Substitutions in a minibinder against Gnetum parvifolium small ribosomal subunit protein uS8c

Target sequence: MDTITNLITSIKNAYMVKKQTVRVNATRINENFGRILLQEGFIRNIREHKDGQKFFLIFTLKYRKRGEKIITLKRISRPGWRIYSDFPKIPKVLGGMGIVILFTSQGIMTDREARKKKIGGELLCFVW

Starting binder sequence: DEEILEGFLQRVRDYPSVALQHIALILRSAIKNGKTKERRQEARNLVEDVINDFPQDVKDEVDLFFKELEEAQ

In silico complex, binder last:
Amino acid sequence: MDTITNLITSIKNAYMVKKQTVRVNATRINENFGRILLQEGFIRNIREHKDGQKFFLIFTLKYRKRGEKIITLKRISRPGWRIYSDFPKIPKVLGGMGIVILFTSQGIMTDREARKKKIGGELLCFVW
Amino acid sequence: DEEILEGFLQRVRDYPSVALQHIALILRSAIKNGKTKERRQEARNLVEDVINDFPQDVKDEVDLFFKELEEAQ
């Protein structure tokens, strides 16, 4: 199972049991993915945490007033079947209310950033 | 080949748009990369994972899409 699938699963599991935070390994991929979620308002905060000799990221999750989750993540590209798109063909999620996170030659970015830079890439997941 | 995808999308356009966008991405990729029976089955498995909760008529349309794709090979 690849790094993106593990991250998405960790976030989904944390929401399922109503945790306020989720701890993930402090990898470049996890950090960049988490910063997009923070930037787009899907999580409240990110902080680093050192436990022994290992570094972790702690994402502070958001919930609605009634405790319902505010985020849905759906994996698109998988290790057995990678899915790519050029920037004009990147789908808009809910008319732009959601995002697509891409893996591009210039790093992990949103569909909005990819279209602005006129670059395509691997479609990692829908977030809405 | 892309006419096959357009036909599918027209027949299922009334279903939730995020799932439909996901299916369209997989099917478009299958047109380009599904040259073998094994690769087409992998694409079908991915679509079935997305449509698991959908009505049978959507599942039947997916079956038709892959039959048409195989005939185009």
């Amino acid at each position: 199972m690849d790094t993106i699938t593990n991250l998405i699963t960790s976030i989904k599991n944390a929401y399922m049991v109503k945790k306020q935070t989720v701890r993930v390994n402090a990898t470049r991929i996890n950090e960049n993915f988490g910063r997009i979620l923070l930037q787009e308002g899907f999580i409240r905060n990110i902080r680093e945490h050192k436990d022994g000799q290992k570094f972790f990221l702690i994402f502070t999750l958001k919930y609605r007033k009634r405790g319902e989750k505010i985020i849905t993540l759906k994996r698109i590209s998988r290790p057995g079947w990678r899915i790519y798109s050029d920037f004009p063909k990147i789908p808009k999620v809910l008319g732009g209310m959601g995002i697509v996170i891409l893996f591009t030659s210039q790093g992990i970015m949103t569909d909005r950033e990819a279209r602005k830079k006129k670059i395509g890439g691997e479609l990692l997941c829908f977030v809405w | 080949d892309e006419e096959i995808l357009e036909g599918f999308l027209q027949r299922v356009r009334d279903y939730p748009s995020v799932a439909l966008q996901h299916i369209a991405l997989i099917l478009r990729s299958a047109i380009k990369n599904g040259k073998t029976k094994e690769r087409r089955q992998e694409a079908r498995n991915l679509v079935e994972d997305v449509i698991n909760d959908f009505p049978q008529d959507v599942k039947d349309e997916v079956d038709l899409f892959f039959k048409e794709l195989e005939e185009a090979q």

The structures and changes in binding described here are all computed predictions, and none was measured.

The first variant changed Ser29 to Thr in the binder's first helix, and it ranked worse than the start. Neither sequence had a reliable placement on the target, so no contact explained the result. Threonine keeps the hydroxyl but branches close to the backbone, which may have suited the helix less well.

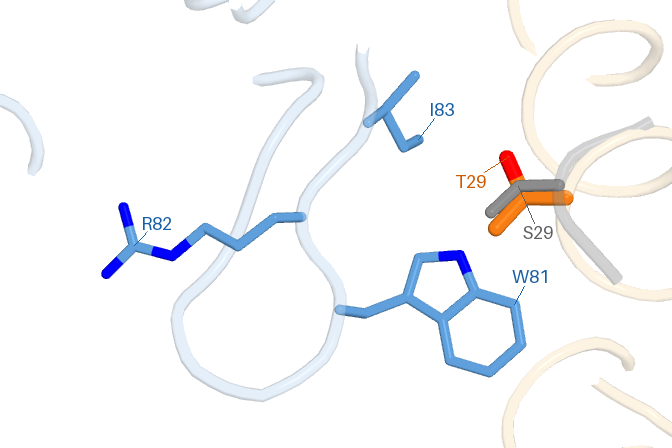
Ser29 to Thr beside target Trp81, Arg82 and Ile83, with the old side chain in gray, the new one in orange and target residues in blue. Each close-up shows one of several predicted models, with close polar atoms joined by dashes; the text goes by what most predictions agree on, which may be fewer bonds.

Changing Ile26 to Thr, in the same helix, came out behind in the prediction. The binding mode was again uncertain. The substitution made a hydrophobic side chain smaller and more polar, but whether that mattered to the fold or the interface could not be told.

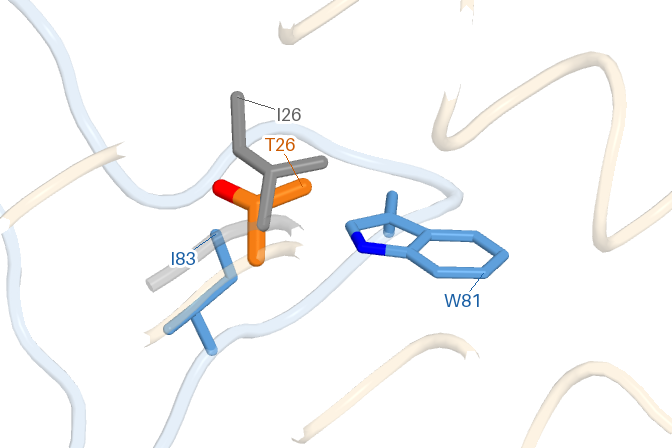
Ile26 to Thr, with target Trp81 and Ile83.

Leu25 to Asp, one position earlier, also ranked worse. There was still no dependable model of the complex. Aspartate is costly to bury and a poor helix former, and either could have counted against it.

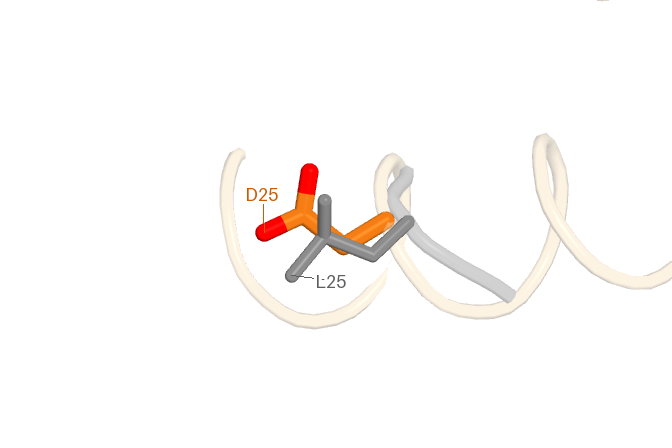
Leu25 to Asp, with the old binder overlaid on the new pose and no target residue near enough to draw.

Next came Gly34 to Ala, in the loop between the binder's helices, which ranked better. The binder now had a credible placement, with the new methyl group just grazing target Trp81. So light a contact seemed unlikely to be the whole explanation, and replacing a flexible glycine may also have steadied the loop. This variant became the working design.

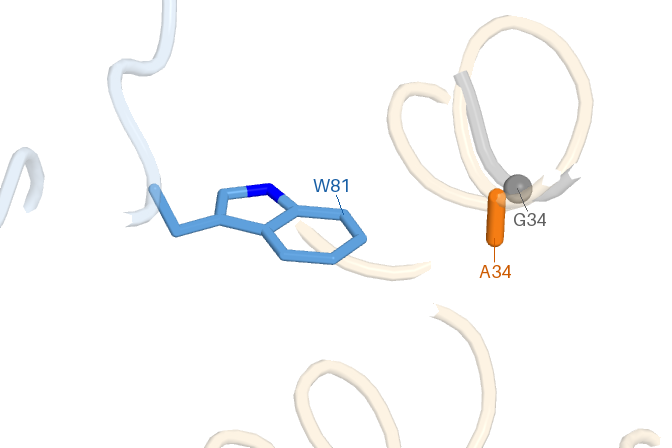
Gly34 to Ala, with target Trp81.

A variant combining Gln21 to Leu in the first helix with Leu46 to Trp and Gln56 to Asp in the second came out ahead in the prediction. Gln21 had rested on target Pro91 and hydrogen bonded to the backbone of target Lys92. Leucine gave up that bond but lay against both Pro91 and Phe126, a good chemical match for those nonpolar rings. Leu46 had touched target Arg78 and Trp81, and the larger tryptophan reached Ile83 as well. Position 56 had no lasting contact in either form.

Elsewhere, binder His22 gained a hydrogen bond to the backbone of target Ile76 and binder Leu25 settled against target Ile83, while binder Val18 lost touch with target Leu94. Broader hydrophobic packing was a plausible reason for the gain, though no one substitution could be credited. All three were carried forward.

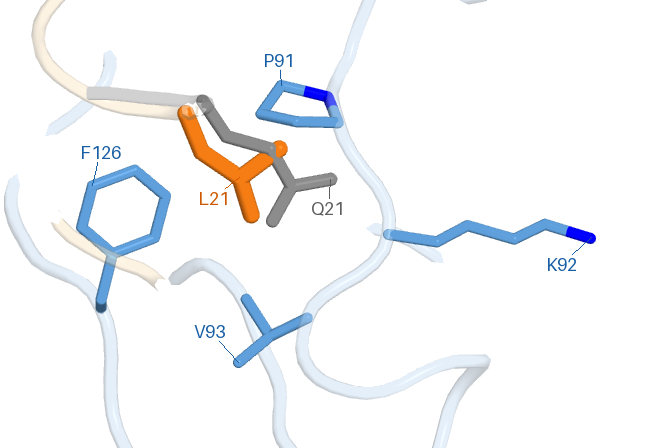
Gln21 to Leu, with target Pro91, Lys92, Val93 and Phe126.

Ile26 to Tyr ranked far worse than the working design. Isoleucine had only brushed target Ile83, yet with tyrosine the binder could no longer be placed reliably. Since the smaller threonine had also fallen behind, this position probably needed a moderately sized nonpolar side chain, perhaps to support the binder's own structure.

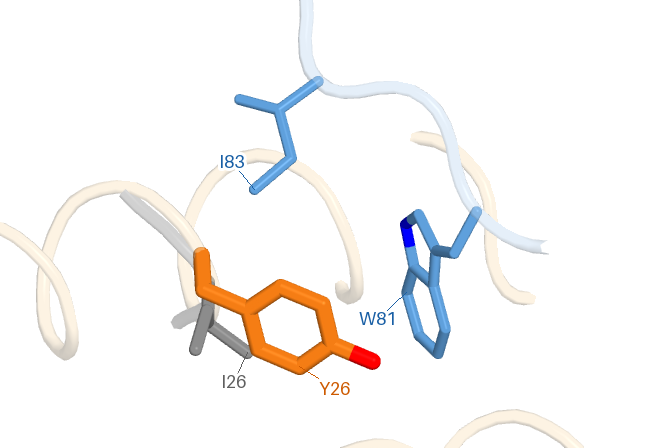
Ile26 to Tyr, with the variant overlaid on the earlier design's pose beside target Trp81 and Ile83.

With Pro16 to Leu, in the first helix, the binder ranked better. Neither residue made a persistent contact with the target, but their neighbors gained some: binder Asp14 and Val18 now lay against target Leu94, and binder Tyr15 against target Trp128. Proline lacks the backbone NH used in helical hydrogen bonds, so removing it may have let this stretch sit more closely on the target. Leu16 joined the working design.

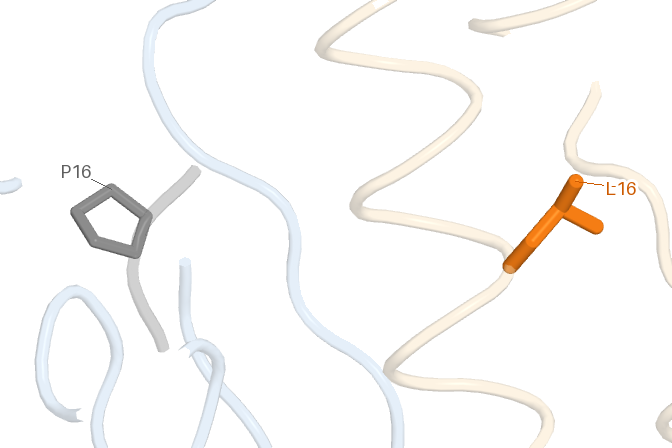
Pro16 to Leu, with the old binder overlaid on the new pose and no target residue within drawing range.

Replacing Leu25 with Asn came out far behind in the prediction. By now the leucine was nestled among target Ile83, Pro91, Leu123 and Phe126, and with asparagine no trustworthy complex emerged. These nonpolar side chains offer an amide no hydrogen bond partners. The result agreed with the earlier aspartate and suggested that polarity was unwelcome here even without a charge.

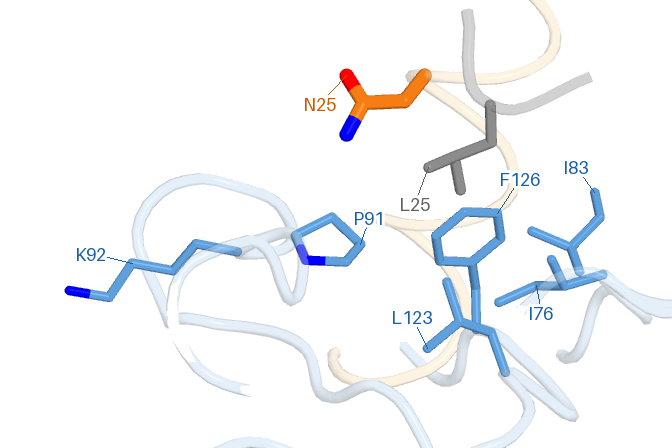
Leu25 to Asn, with the variant overlaid on the earlier design's pose among target Ile76, Ile83, Pro91, Lys92, Leu123 and Phe126.

Ser17 to Thr, also in the first helix, ranked better. Serine had only skimmed target Leu94, whereas threonine made real contact with it, probably through its added methyl group. The same exchange had fallen behind at position 29, but here the extra carbon had a leucine to lean on. Thr17 was kept.

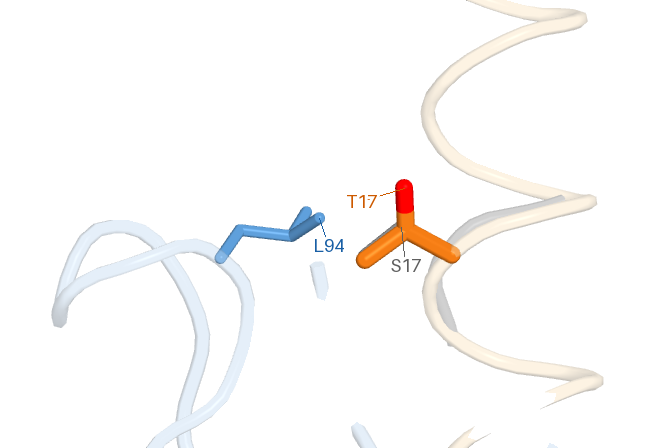
Ser17 to Thr, with target Leu94.

The charge reversal Lys67 to Glu, late in the second helix, ranked far worse. Lysine had sat near target Lys18, so removing a like-charge pairing might have been expected to help. However, glutamate found no stable partner, and the salt bridge between binder Asp57 and target Lys74 disappeared. The helix may have shifted, though the contacts did not fully explain so large a drop.

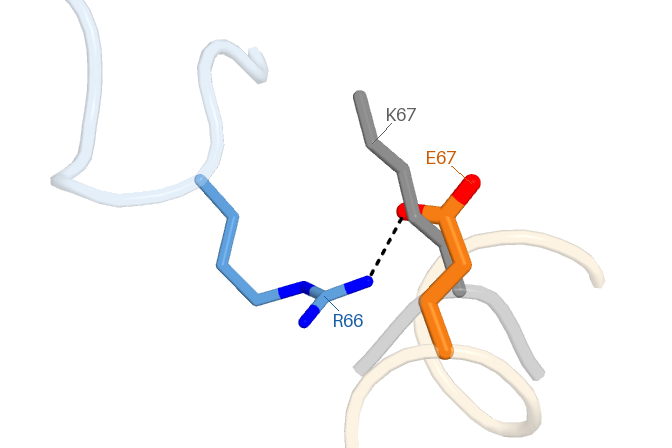
Lys67 to Glu, with the old binder overlaid on the new pose and target Arg66 shown.

Another variant brought together Arg11 to Tyr in the first helix with Ala43 to Ile and Trp46 to Ala in the second. It came out far behind in the prediction. Position 11 stayed clear of the target, and position 43 touched target Trp81 with either side chain. Trp46 had spread across target Ser77, Arg78, Trp81 and Ile83, of which alanine retained only Trp81.

Binder Arg39 also lost its hydrogen bond to the backbone of target Gly80, the Asp57 salt bridge broke, and binder Lys67 moved away from target Lys18. New contacts from binder His22, Ile26 and Arg28 to target Lys74, Trp81 and Ser85, respectively, did not compensate. Losing the broad indole ring was a likely contributor, but its effect could not be separated from the other two substitutions.

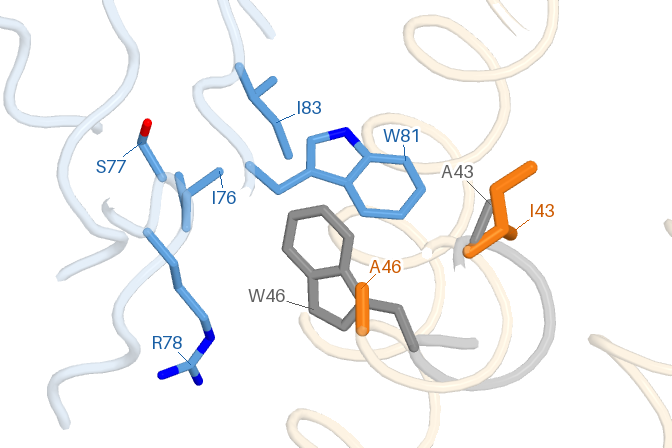
Trp46 to Ala and Ala43 to Ile, with target Ile76, Ser77, Arg78, Trp81 and Ile83.

Leu25 to Phe ranked far worse. Phenylalanine met the same target residues as leucine: Ile83, Pro91, Leu123 and Phe126. Farther away, binder His22 came against target Lys74 and binder Ser29 against target Trp81, while the Asp57 salt bridge was lost and binder Lys67 again left target Lys18. The bulkier, rigid ring may have nudged the binder out of position. Taken with aspartate and asparagine, this suggested that the site needed leucine's shape as well as its hydrophobicity.

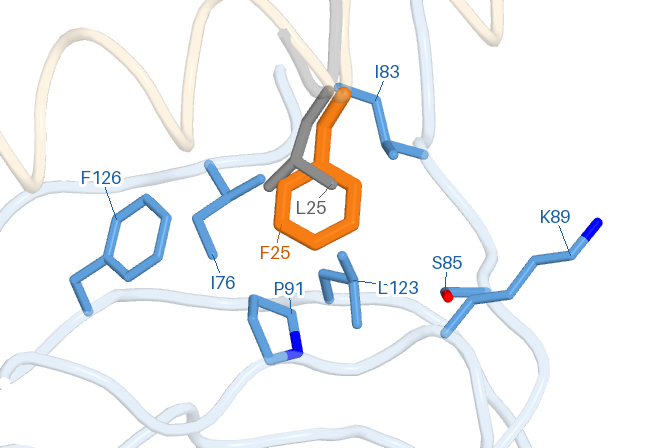
Leu25 to Phe, with target Ile76, Ile83, Ser85, Lys89, Pro91, Leu123 and Phe126.

Making Tyr15 to Phe, Leu25 to Phe and Trp46 to Tyr together put the binder far behind in the prediction. Tyr15 had rested on target Thr72 and Trp128, Leu25 in its nonpolar site, and Trp46 across the patch around target Trp81. The variant had no convincing placement to compare with these. Phe25 had already caused a large drop alone, so little could be concluded about the other two substitutions.

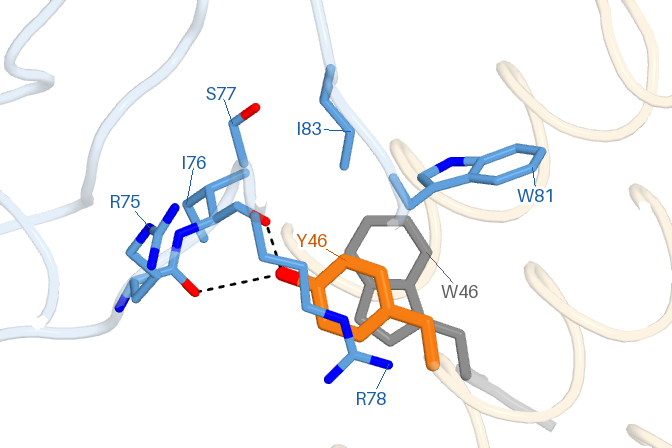
Trp46 to Tyr, with target Arg75, Ile76, Ser77, Arg78, Trp81 and Ile83.

Pro55 to Leu, in the second helix, ranked better. Neither residue engaged the target consistently, and the only contact changes were losses: binder Tyr15 left target Thr72, and binder Glu42 left target Trp81. The contacts therefore did not account for the gain. As at position 16, removing a proline may have helped the backbone, here close to Asp57. Leu55 went into the working design.

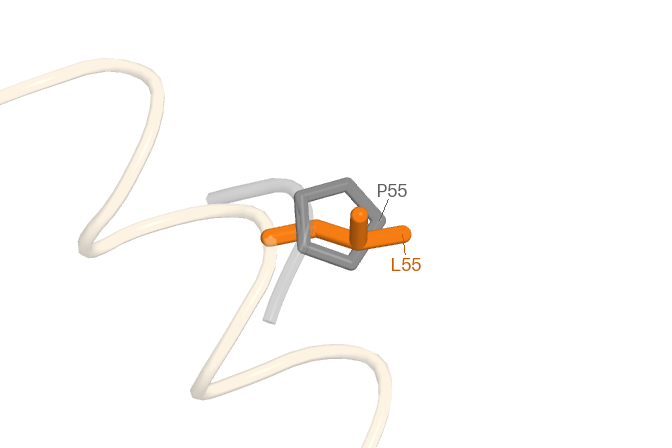
Pro55 to Leu, with no target residue close enough to be drawn.

Asp1 to Asn at the N terminus, Tyr15 to His in the first helix and Val62 to Ile in the second together ranked about the same. Positions 1 and 62 had no regular contact with the target before or after. Histidine lay against target Trp128 as tyrosine had, suggesting that a smaller aromatic ring could serve, and binder Glu42 returned to target Trp81. The working design was left as it was.

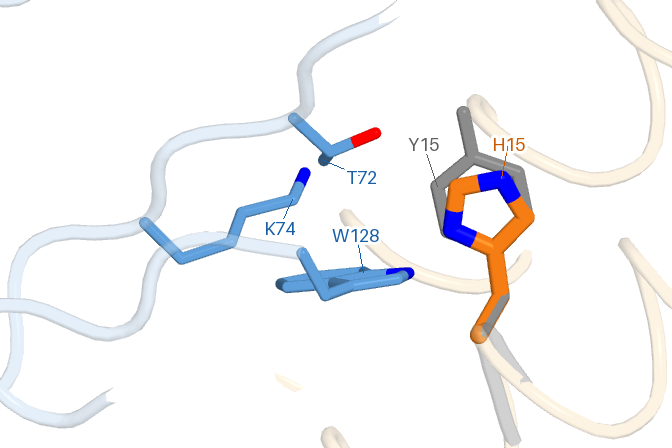
Tyr15 to His, with target Thr72, Lys74 and Trp128.

Lys37 to Pro, at the start of the second helix, came out level in the prediction. Neither side chain held a contact with the target, although binder Glu42 again touched target Trp81. Proline is often tolerated in a helix's first turn, where its missing NH costs little. It was not carried forward.

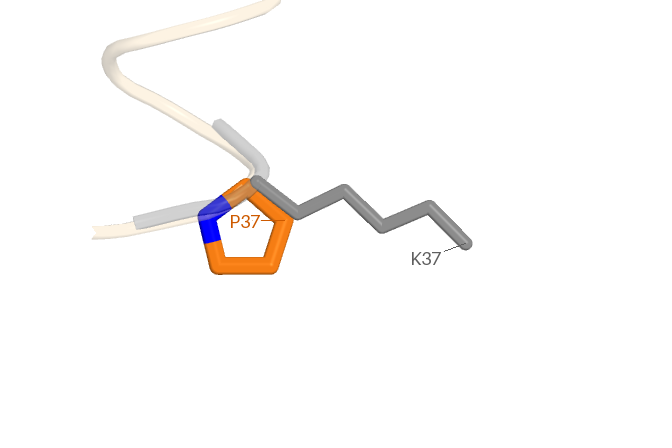
Lys37 to Pro, with no target residue near enough to show.

The best design overall was the one completed by Pro55 to Leu, carrying Leu16, Thr17, Leu21, Ala34, Trp46, Leu55 and Asp56. It ranked far better than the start and had a confidently predicted interface.

Final binder sequence: DEEILEGFLQRVRDYLTVALLHIALILRSAIKNAKTKERRQEARNWVEDVINDFLDDVKDEVDLFFKELEEAQ

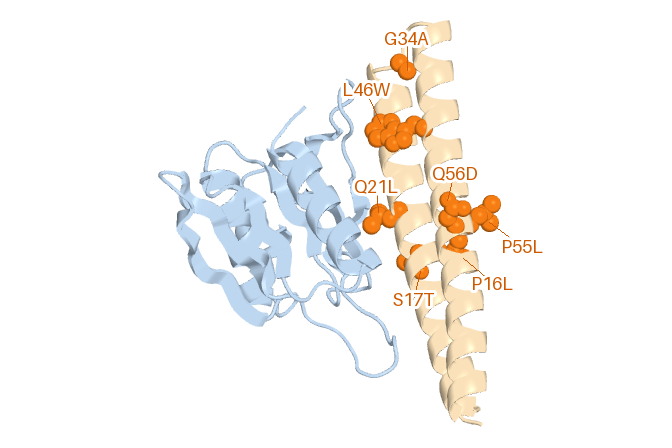
The whole final complex, with the target in pale blue, the binder in pale orange and side chains that differ from the start as orange spheres.

Against this target, the predictions favored a first helix with well-fitted, largely nonpolar side chains. Binder Leu25 sat on target Ile83 and Leu123, Leu21 on Pro91 and Phe126, and Val18 on Leu94, Phe126 and Trp128. Binder Thr17 and Asp14 helped cover target Leu94, an aromatic ring at position 15 met Trp128, and His22 hydrogen bonded to the backbone of Ile76.

Around target Trp81, the favored arrangement was a large Trp46 that also covered target Ser77, Arg78 and Ile83, alongside small alanines at binder positions 30, 34 and 43. Binder Ser29 hydrogen bonded to Trp81, and Arg39 to the backbone of target Gly80. Acidic residues on the second helix matched the target's basic ones, with Asp49 pairing with Arg78, Asp53 and Asp57 with Lys74, and Glu71 with Arg66, although none was tested by substitution.

The predictions argued against polar residues or phenylalanine at binder position 25, threonine or tyrosine at 26, threonine at 29 and glutamate at 67, and they counseled caution about shrinking Trp46. They also preferred leucine to proline at 16 and 55, and alanine to glycine at 34, where the benefit probably came more from the binder's shape than from direct contact.